Target, an HTH cro/C1-type domain-containing protein from Vibrio (possibly a single domain of it): MITSLELLDMLKAEADLHSDYAVAKFLNVSHQAVSRWRNGKVMSEETATKIARILEIDEDVIILSNIVEKQKNEKAKAALLKLMAS

Starting design, an 89-residue minibinder: MSKEKLKEARLVLIKAYGNYGVGVPEAVKSLTEEAMDALVKGEKNALEKLKEIKKQLEKIAEENKGKEAAKNIEKIVEGFEEIIKILES

Predicted complex (target, then binder):
């Protein structure tokens, strides 16, 4: 599973971006959107898959991770994580 | 064209636009998006498209000569030069 925060930090590191402002500029989102991701909010699927394509990460892994990360029911989240691991 | 070169090119493009895409005309943003799309798709003509986009960015920089935007556009053009080198290597 790859969280929105992990995906953000992967992009920032691989592209050698030195600020969240530069990340926001490239993704065409507000700096506040990036700040929300750092504070536990979940990326849109569109944003997450865009980053996945750029970084050559399996889009299916990213889509499933995005669904799990959005899951608020802890039992459902744990079940989904268990199924992803099998 | 190798997946590794395309990924490297995409990362260079992100760095160039992320750092220097400040105060630039909307055309610069649109051209950058077109370039990224070509690099993601890995089209046979991606290199030709990147060269054409670079020429258009150079024209926009000249049109903005004397403005701070021109310096930023020129830095983005330098990024495209690096991308073209990667794809030609």
């Amino acid at each position: 599973m790859i969280t929105s925060l992990e995906l953000l930090d992967m992009l920032k590191a691989e592209a050698d971006l030195h600020s969240d402002y530069a990340v926001a500029k490239f993704l065409n989102v507000s700096h506040q959107a990036v700040s929300r991701w750092r504070n536990g909010k979940v990326m849109s699927e569109e944003t997450a898959t865009k980053i996945a394509r750029i970084l050559e990460i399996d889009e299916d892994v990213i889509i499933l991770s995005n669904i799990v990360e959005k899951q608020k029911n802890e039992k459902a989240k744990a079940a989904l994580l268990k199924l992803m691991a099998s | 064209m190798s997946k590794e070169k395309l990924k490297e090119a995409r990362l260079v493009l992100i760095k160039a636009y992320g750092n220097y895409g400040v105060g630039v005309p909307e055309a610069v943003k649109s051209l950058t998006e077109e370039a990224m799309d070509a690099l993601v798709k890995g089209e046979k003509n991606a290199l030709e498209k990147l060269k054409e986009i670079k020429k258009q960015l150079e024209k926009i920089a000249e049109e903005n000569k004397g403005k701070e935007a021109a310096k930023n556009i020129e830095k983005i053009v330098e990024g495209f030069e690096e991308i073209i080198k990667i794809l030609e290597s």

The site on the target combined hydrophobic helical residues (Ala15, Phe26, Ile54, Leu55) with charged ones (Glu14, Lys25, Arg53), and took in the loop residues Asp16, Leu17, Asn28 and Glu56. The binder faced it with Lys7, Arg10, Leu11, Ile14, Lys15 and Tyr17 from its first helix, Gly21 from the following loop, and Lys29, Met36 and Val40 from its second helix.

None of these binders was made or assayed, so every structure and every effect on binding is a prediction. Each mutant was built from the best design up to that point, called the template, and compared with it. All substitutions were in the binder.

The first mutant had threonine in place of Ile14 and lysine in place of Gly18, both in the first helix, and was far inferior by the score. Ile14 had rested against the target's Ala15, Leu17, Phe26 and Ile54, while Gly18 grazed its Ala22, Lys25 and Phe26. The mutant could not be placed reliably on the target. A long, charged lysine may have lacked room, but the two substitutions could not be judged separately.

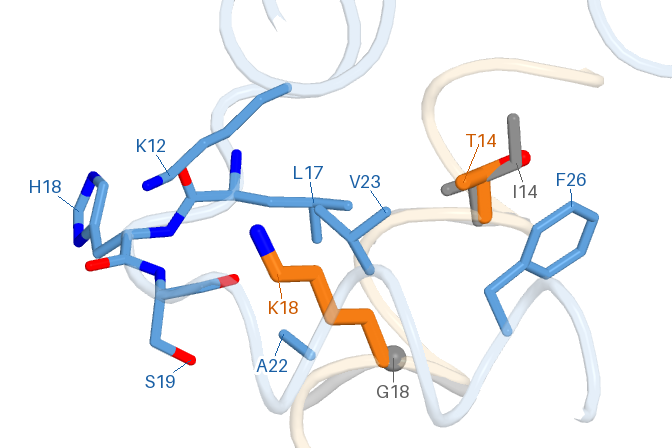
Threonine at 14 and lysine at 18, laid onto the template's pose near the target's Leu17, Ala22 and Phe26, with old side chains gray, new ones orange and target residues blue. Only one of the repeated predictions is pictured each time, with dashes for its possible hydrogen bonds; the description keeps to bonds found in a majority of the models.

Serine in place of Gly21, in the loop, was predicted to impair binding. The glycine backbone had formed a hydrogen bond to the target's Lys25, which the serine only brushed. Glycine reaches backbone angles that other residues find costly, and the bond may have depended on that freedom. New links from the binder's Lys3 to the target's Glu56, and from Arg10 to the backbone of the target's Arg53, did not compensate.

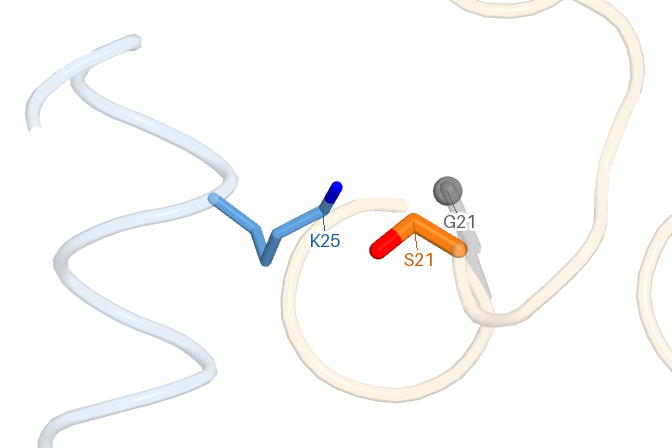
Serine in place of Gly21, beside the target's Lys25.

A mutant with serine in place of Gly18 and arginine in place of Lys29 was superior by the score, and became the template. Ser18 sat against the target's Ala22 and made a hydrogen bond to its backbone. Arg29, in the second helix, still touched the target's Asn28 but lacked the lysine's hydrogen bond to it. This comparison alone could not assign the gain to either substitution.

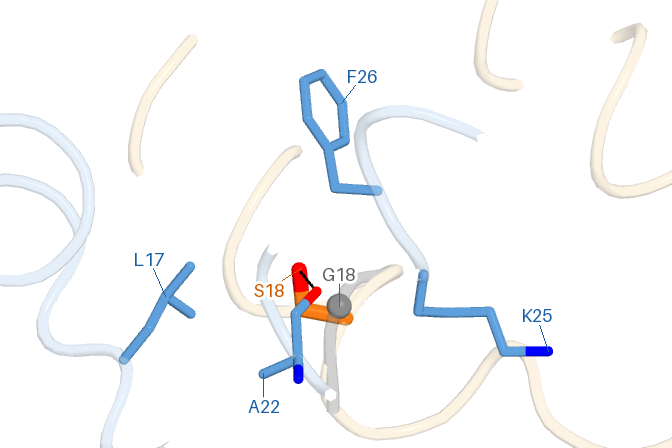
Serine in place of Gly18, with the target's Leu17, Ala22, Lys25 and Phe26.

Alanine in place of Ser18, together with tyrosine in place of Met36, was predicted to be very harmful. No dependable model of the complex emerged. Alanine lacked the hydroxyl with which serine could bond to the target's Ala22, and tyrosine put a rigid ring where a flexible methionine had lain against the target's Phe26 and Ile54. Either substitution could have been responsible.

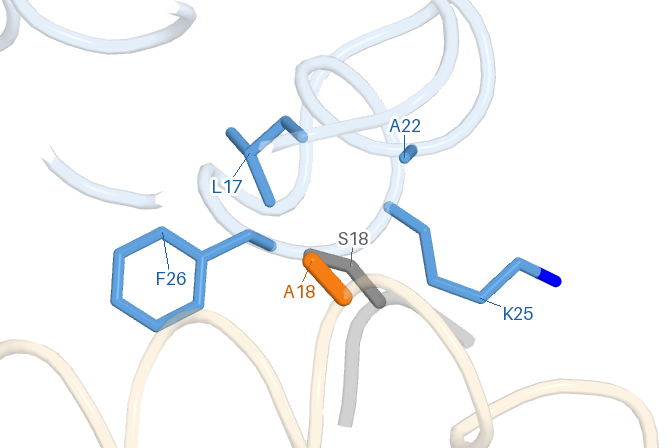
Alanine in place of Ser18, near the target's Ala22 and Phe26.

The next mutant combined valine in place of Lys15 with tryptophan in place of Tyr17, and was predicted to impair binding severely. Its position on the target was uncertain. Lys15 had formed a salt bridge with the target's Asp16 and touched its Leu17, while Tyr17 had leaned on the target's Lys25. Valine could not pair with an acid and is also a poor helix former, although the bulkier tryptophan might equally have been at fault.

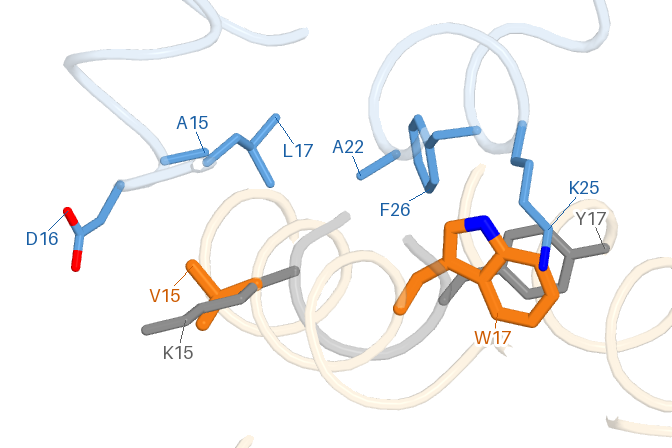
Valine at 15 and tryptophan at 17, with the target's Asp16, Leu17, Lys25 and Phe26.

With glutamate in place of Ser18 and isoleucine in place of Val22, the design was much inferior by the score. Glu18 lay against the target's Leu17 and Ala22 without the serine's hydrogen bond, and Ile22, in the loop, lost the valine's faint contact with the target's Lys25. The binder's Lys15 gained a hydrogen bond to the backbone of the target's Asp16 but left its Leu17, and Ile14 left the target's Ile54. A charged side chain on a nonpolar surface was a plausible cause, though not an isolated one.

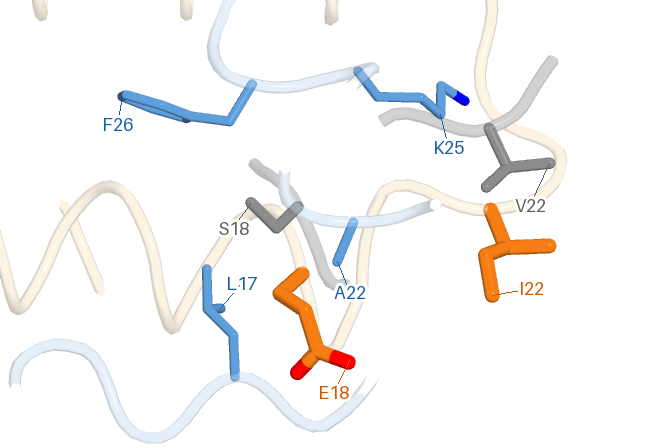
Glutamate at 18 and isoleucine at 22, near the target's Leu17, Ala22 and Lys25.

Glutamine in place of Arg10 was predicted to be strongly harmful. The arginine had made hydrogen bonds to the backbone of the target's Arg53 and Ile54, lain against Ile54, and formed a salt bridge with the target's Glu56. The mutant had no trustworthy binding mode. Glutamine can donate hydrogen bonds, but it is shorter and neutral, so this position probably needed arginine's reach and charge.

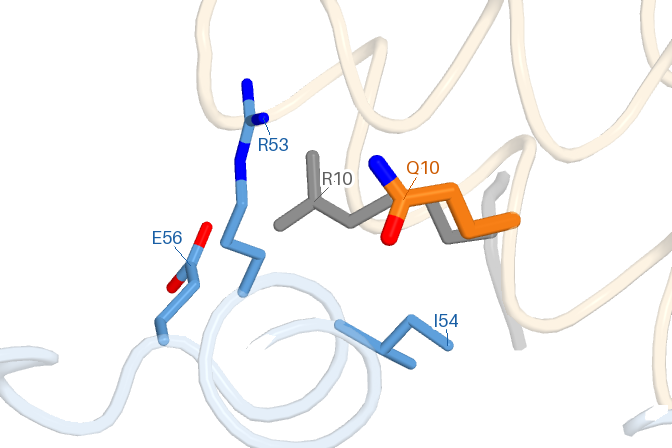
Glutamine in place of Arg10, facing the target's Arg53, Ile54 and Glu56.

Tyrosine in place of Leu11 gave a mutant that was inferior by the score. The ring kept leucine's contacts with the target's Glu14 and Ala15 and also reached its Leu55, while Arg10 pressed closer to the target's Glu56. However, the binder's Lys7, one helical turn away, lost its salt bridge to the target's Glu14 and its hold on Leu55. The larger side chain appeared to have displaced a valuable neighbor.

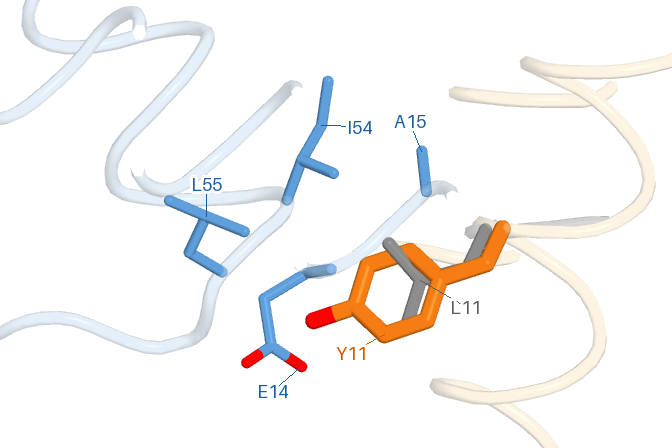
Tyrosine in place of Leu11, with the target's Glu14, Ala15, Ile54 and Leu55.

Leucine in place of Met36 was predicted to be harmless, though no gain, and the template kept methionine. Leucine covered the same target residues, Phe26 and Ile54, and the only loss was a contact between the binder's Ile14 and the target's Leu17. Two nonpolar side chains of similar volume seemed to serve this patch equally well.

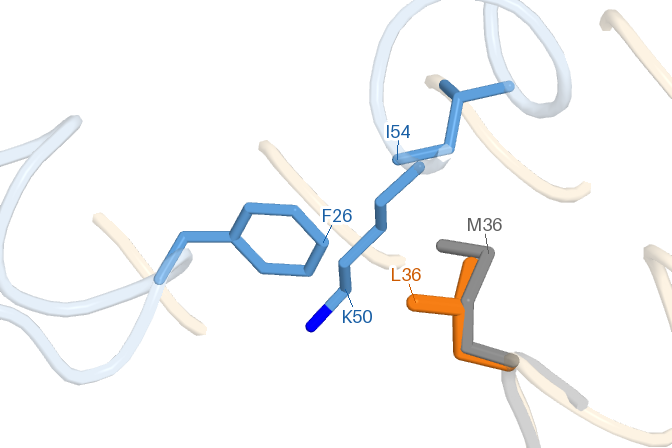
Leucine in place of Met36, beside the target's Phe26, Lys50 and Ile54.

Binding was predicted to be greatly impaired by glutamate in place of Lys7. The lysine had paired with the target's Glu14, donated a hydrogen bond to the backbone of its Leu55, and touched Leu55 and Glu56. Reversing the charge would set an acid near two target glutamates and remove the donor. That likely explained why no credible complex was found.

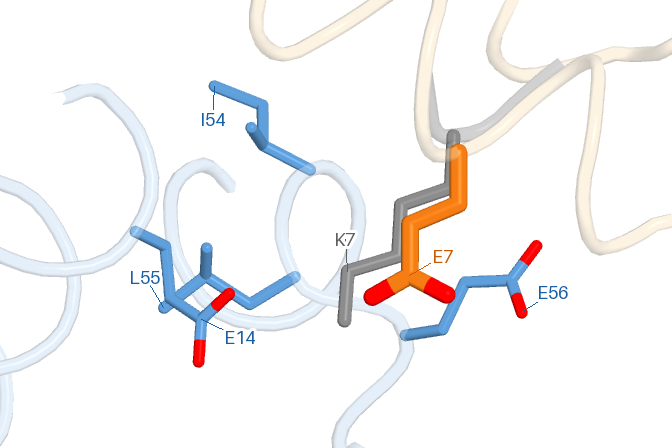
Glutamate in place of Lys7, near the target's Glu14, Leu55 and Glu56.

Aspartate in place of Met36 was far inferior by the score. The model no longer settled on a binding position. Where methionine had covered the target's Phe26 and Ile54, a short carboxylate would offer little nonpolar surface and be costly to take out of water.

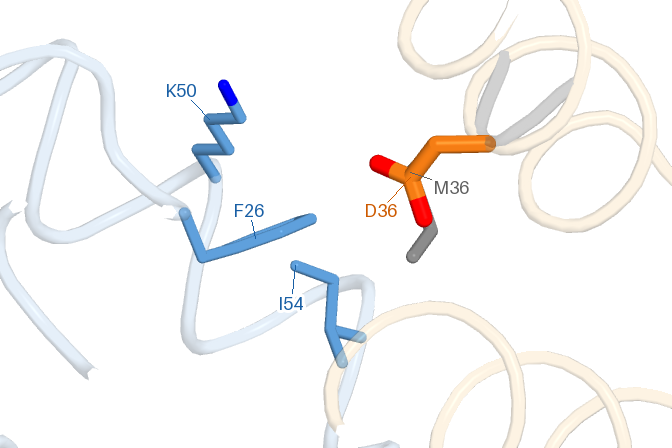
Aspartate in place of Met36, laid onto the template's pose by the target's Phe26, Lys50 and Ile54.

Tryptophan in place of Met36 was predicted to be highly harmful, and also left the complex poorly defined. Hydrophobicity alone was evidently not enough against the target's Phe26 and Ile54. The rigid double ring was probably too large for a space that had accepted methionine and leucine.

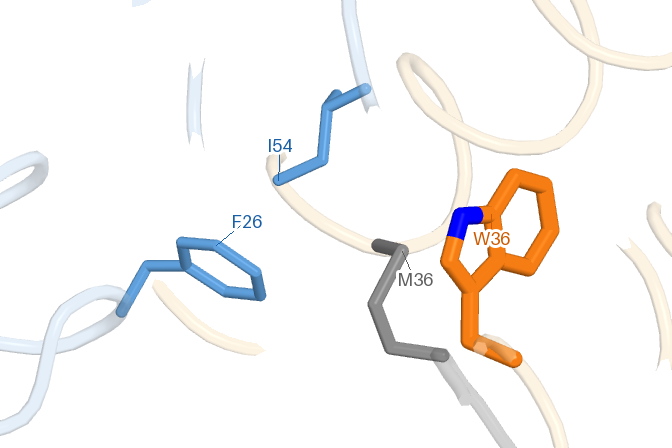
Tryptophan in place of Met36, laid onto the template's pose by the target's Phe26 and Ile54.

Glycine in place of Ser18 was predicted to improve binding, and this mutant became the template. It gave up the hydrogen bond to the target's Ala22 and returned to light contact with Ala22, Lys25 and Phe26. Having no side chain may have let the helix sit more comfortably there. The design now differed from the start only by Arg29, so the earlier gain could be credited to that arginine, although its contacts did not show why.

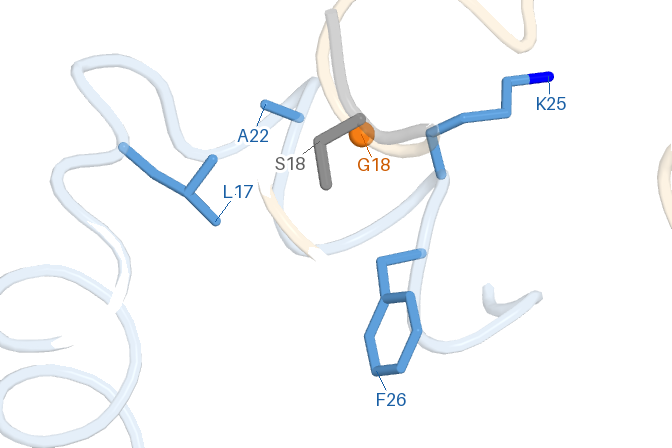
Glycine in place of Ser18, with the target's Leu17, Ala22, Lys25 and Phe26.

With lysine in place of Met36, binding was predicted to be badly impaired. No convincing arrangement of the two proteins was obtained. Lysine resembles methionine in length and flexibility but ends in a charge. Taken with the aspartate mutant, this suggested that the target's Phe26 and Ile54 disfavored a charge of either sign.

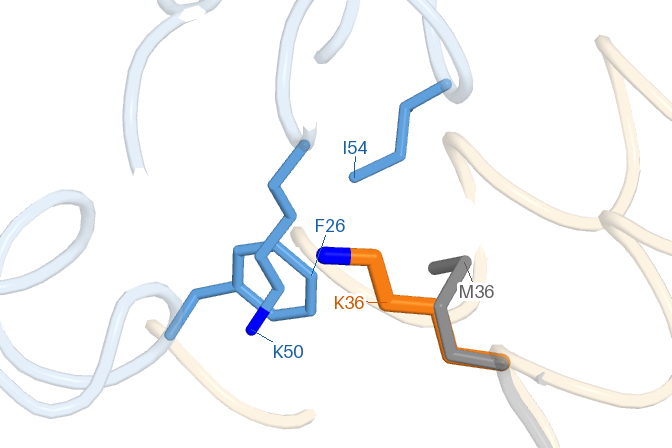
Lysine in place of Met36, laid onto the template's pose by the target's Phe26, Lys50 and Ile54.

Tryptophan in place of Tyr17, this time alone, was greatly inferior by the score. Tyrosine had rested on the target's Lys25. Tryptophan kept that contact, added a hydrogen bond to the backbone of Lys25 and reached the target's Phe26. These contacts did not explain the loss, and showed that a side chain could touch more of the target in a poorer design.

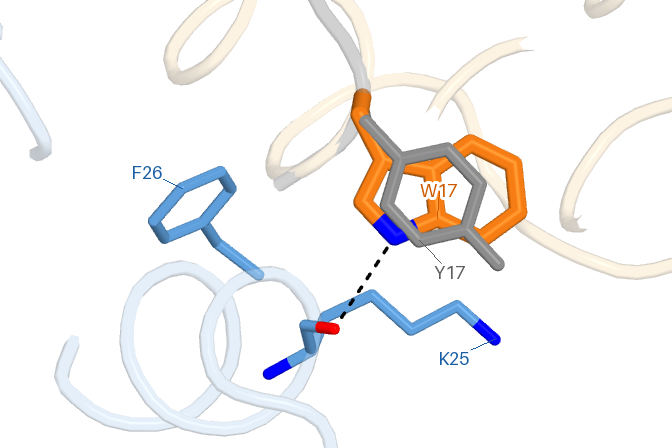
Tryptophan in place of Tyr17, against the target's Lys25 and Phe26.

Alanine in place of Ile14 was predicted to be helpful, and was carried into the template. Of the isoleucine's target partners, Ala15, Leu17, Phe26 and Ile54, alanine kept only Phe26. The binder's Lys15 also lost the target's Leu17, and its Glu33 lost a salt bridge to the target's Lys50. In exchange, Asn19 reached the target's Leu17 and bonded to the backbone of its Asp16, while Arg10 gained a bond to the backbone of the target's Arg53. The smaller residue, which also favors helices, may have let the first helix settle into a better position.

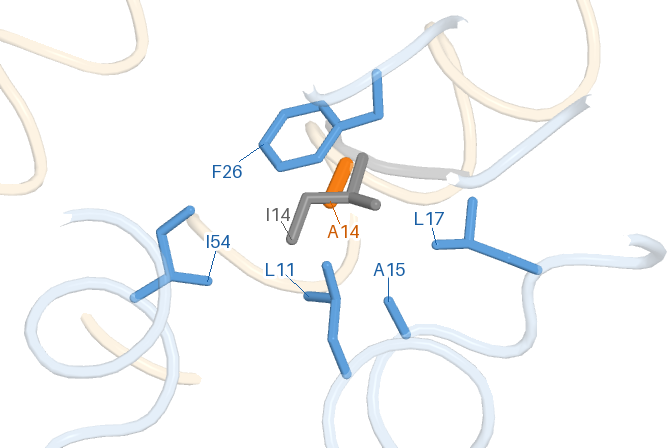
Alanine in place of Ile14, among the target's Ala15, Leu17, Phe26 and Ile54.

Leucine in place of Lys15, paired with alanine in place of Met36, was predicted to impair binding sharply. The mutant could not be positioned with any certainty. Leucine could not form the salt bridge to the target's Asp16, and alanine would leave its Phe26 and Ile54 largely uncovered. The share of each substitution was unknown.

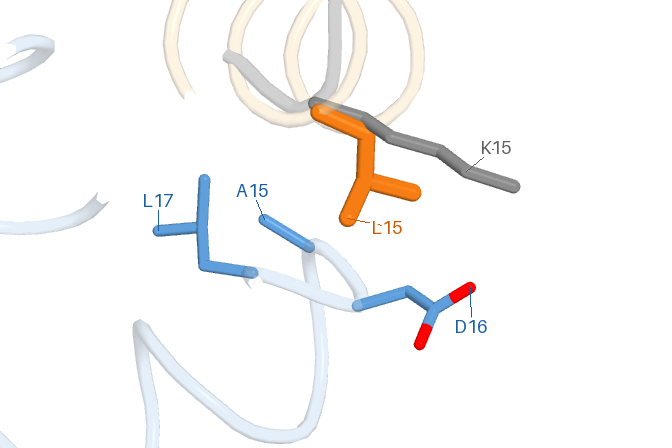
Leucine in place of Lys15, laid onto the template's pose near the target's Ala15, Asp16 and Leu17.

A mutant carrying tyrosine in place of Arg10 and phenylalanine in place of Tyr17 was inferior by the score, by a wide margin. The binder shifted on the target. Tyr10 lay against the target's Asn28 and bonded to the backbone of its Lys25, away from the arginine's partners Arg53, Ile54 and Glu56, while Phe17 stayed on the target's Lys25. The binder's Leu11 and Lys15 found new contacts, but Lys7 lost the target's Glu14 and Leu55. Losing the arginine as an anchor would fit the glutamine result, though a role for phenylalanine could not be excluded.

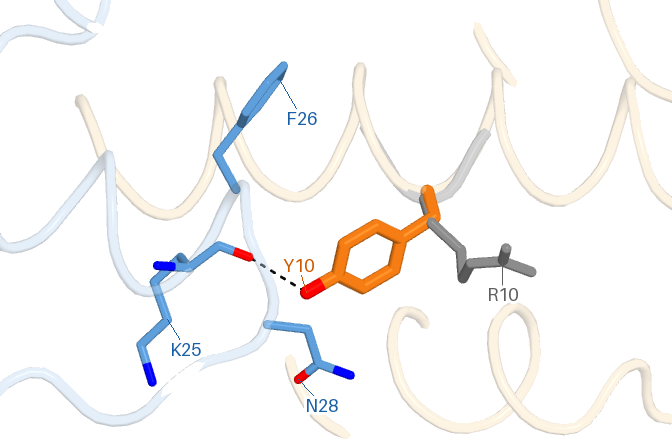
Tyrosine in place of Arg10, with the template laid onto the mutant's pose near the target's Lys25, Phe26 and Asn28.

The best design overall had alanine in place of Ile14 and arginine in place of Lys29. It was far superior to the start by the score, and its interface was predicted with confidence.

Final design: MSKEKLKEARLVLAKAYGNYGVGVPEAVRSLTEEAMDALVKGEKNALEKLKEIKKQLEKIAEENKGKEAAKNIEKIVEGFEEIIKILES

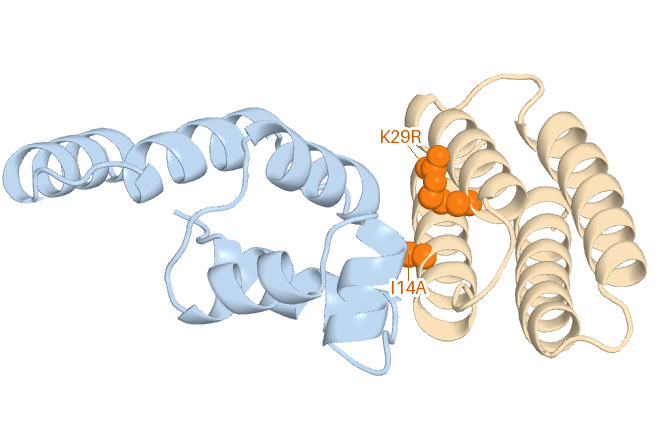
The final complex, with the target pale blue, the binder pale orange and the side chains that differ from the start as orange spheres.

For this target, the predictions favored long, positive side chains facing the acidic residues. Lys7 served the target's Glu14 and the backbone of its Leu55, and Arg10 served the target's Glu56 and the backbone of its Arg53 and Ile54. Lys15 paired with the target's Asp16, though it was never changed alone. Against the target's Phe26 and Ile54, the predictions favored a medium-sized nonpolar residue at binder position 36, either methionine or leucine.

Small residues did best close to the target: alanine at 14, glycine at 18 and glycine at 21. Leucine at 11 and tyrosine at 17 were preferred to larger replacements, and arginine to lysine at 29, even though it made no steady contact in the final model. Completing the interface were Asn19, which bonded to the target's Asp16 and His18, and Val40, on the target's Arg53, neither of which was varied. The predictions argued against giving up the positive charge at 7 or 10, placing a charge or tryptophan at 36, and adding bulk to the binding face of the first helix simply to gain contacts.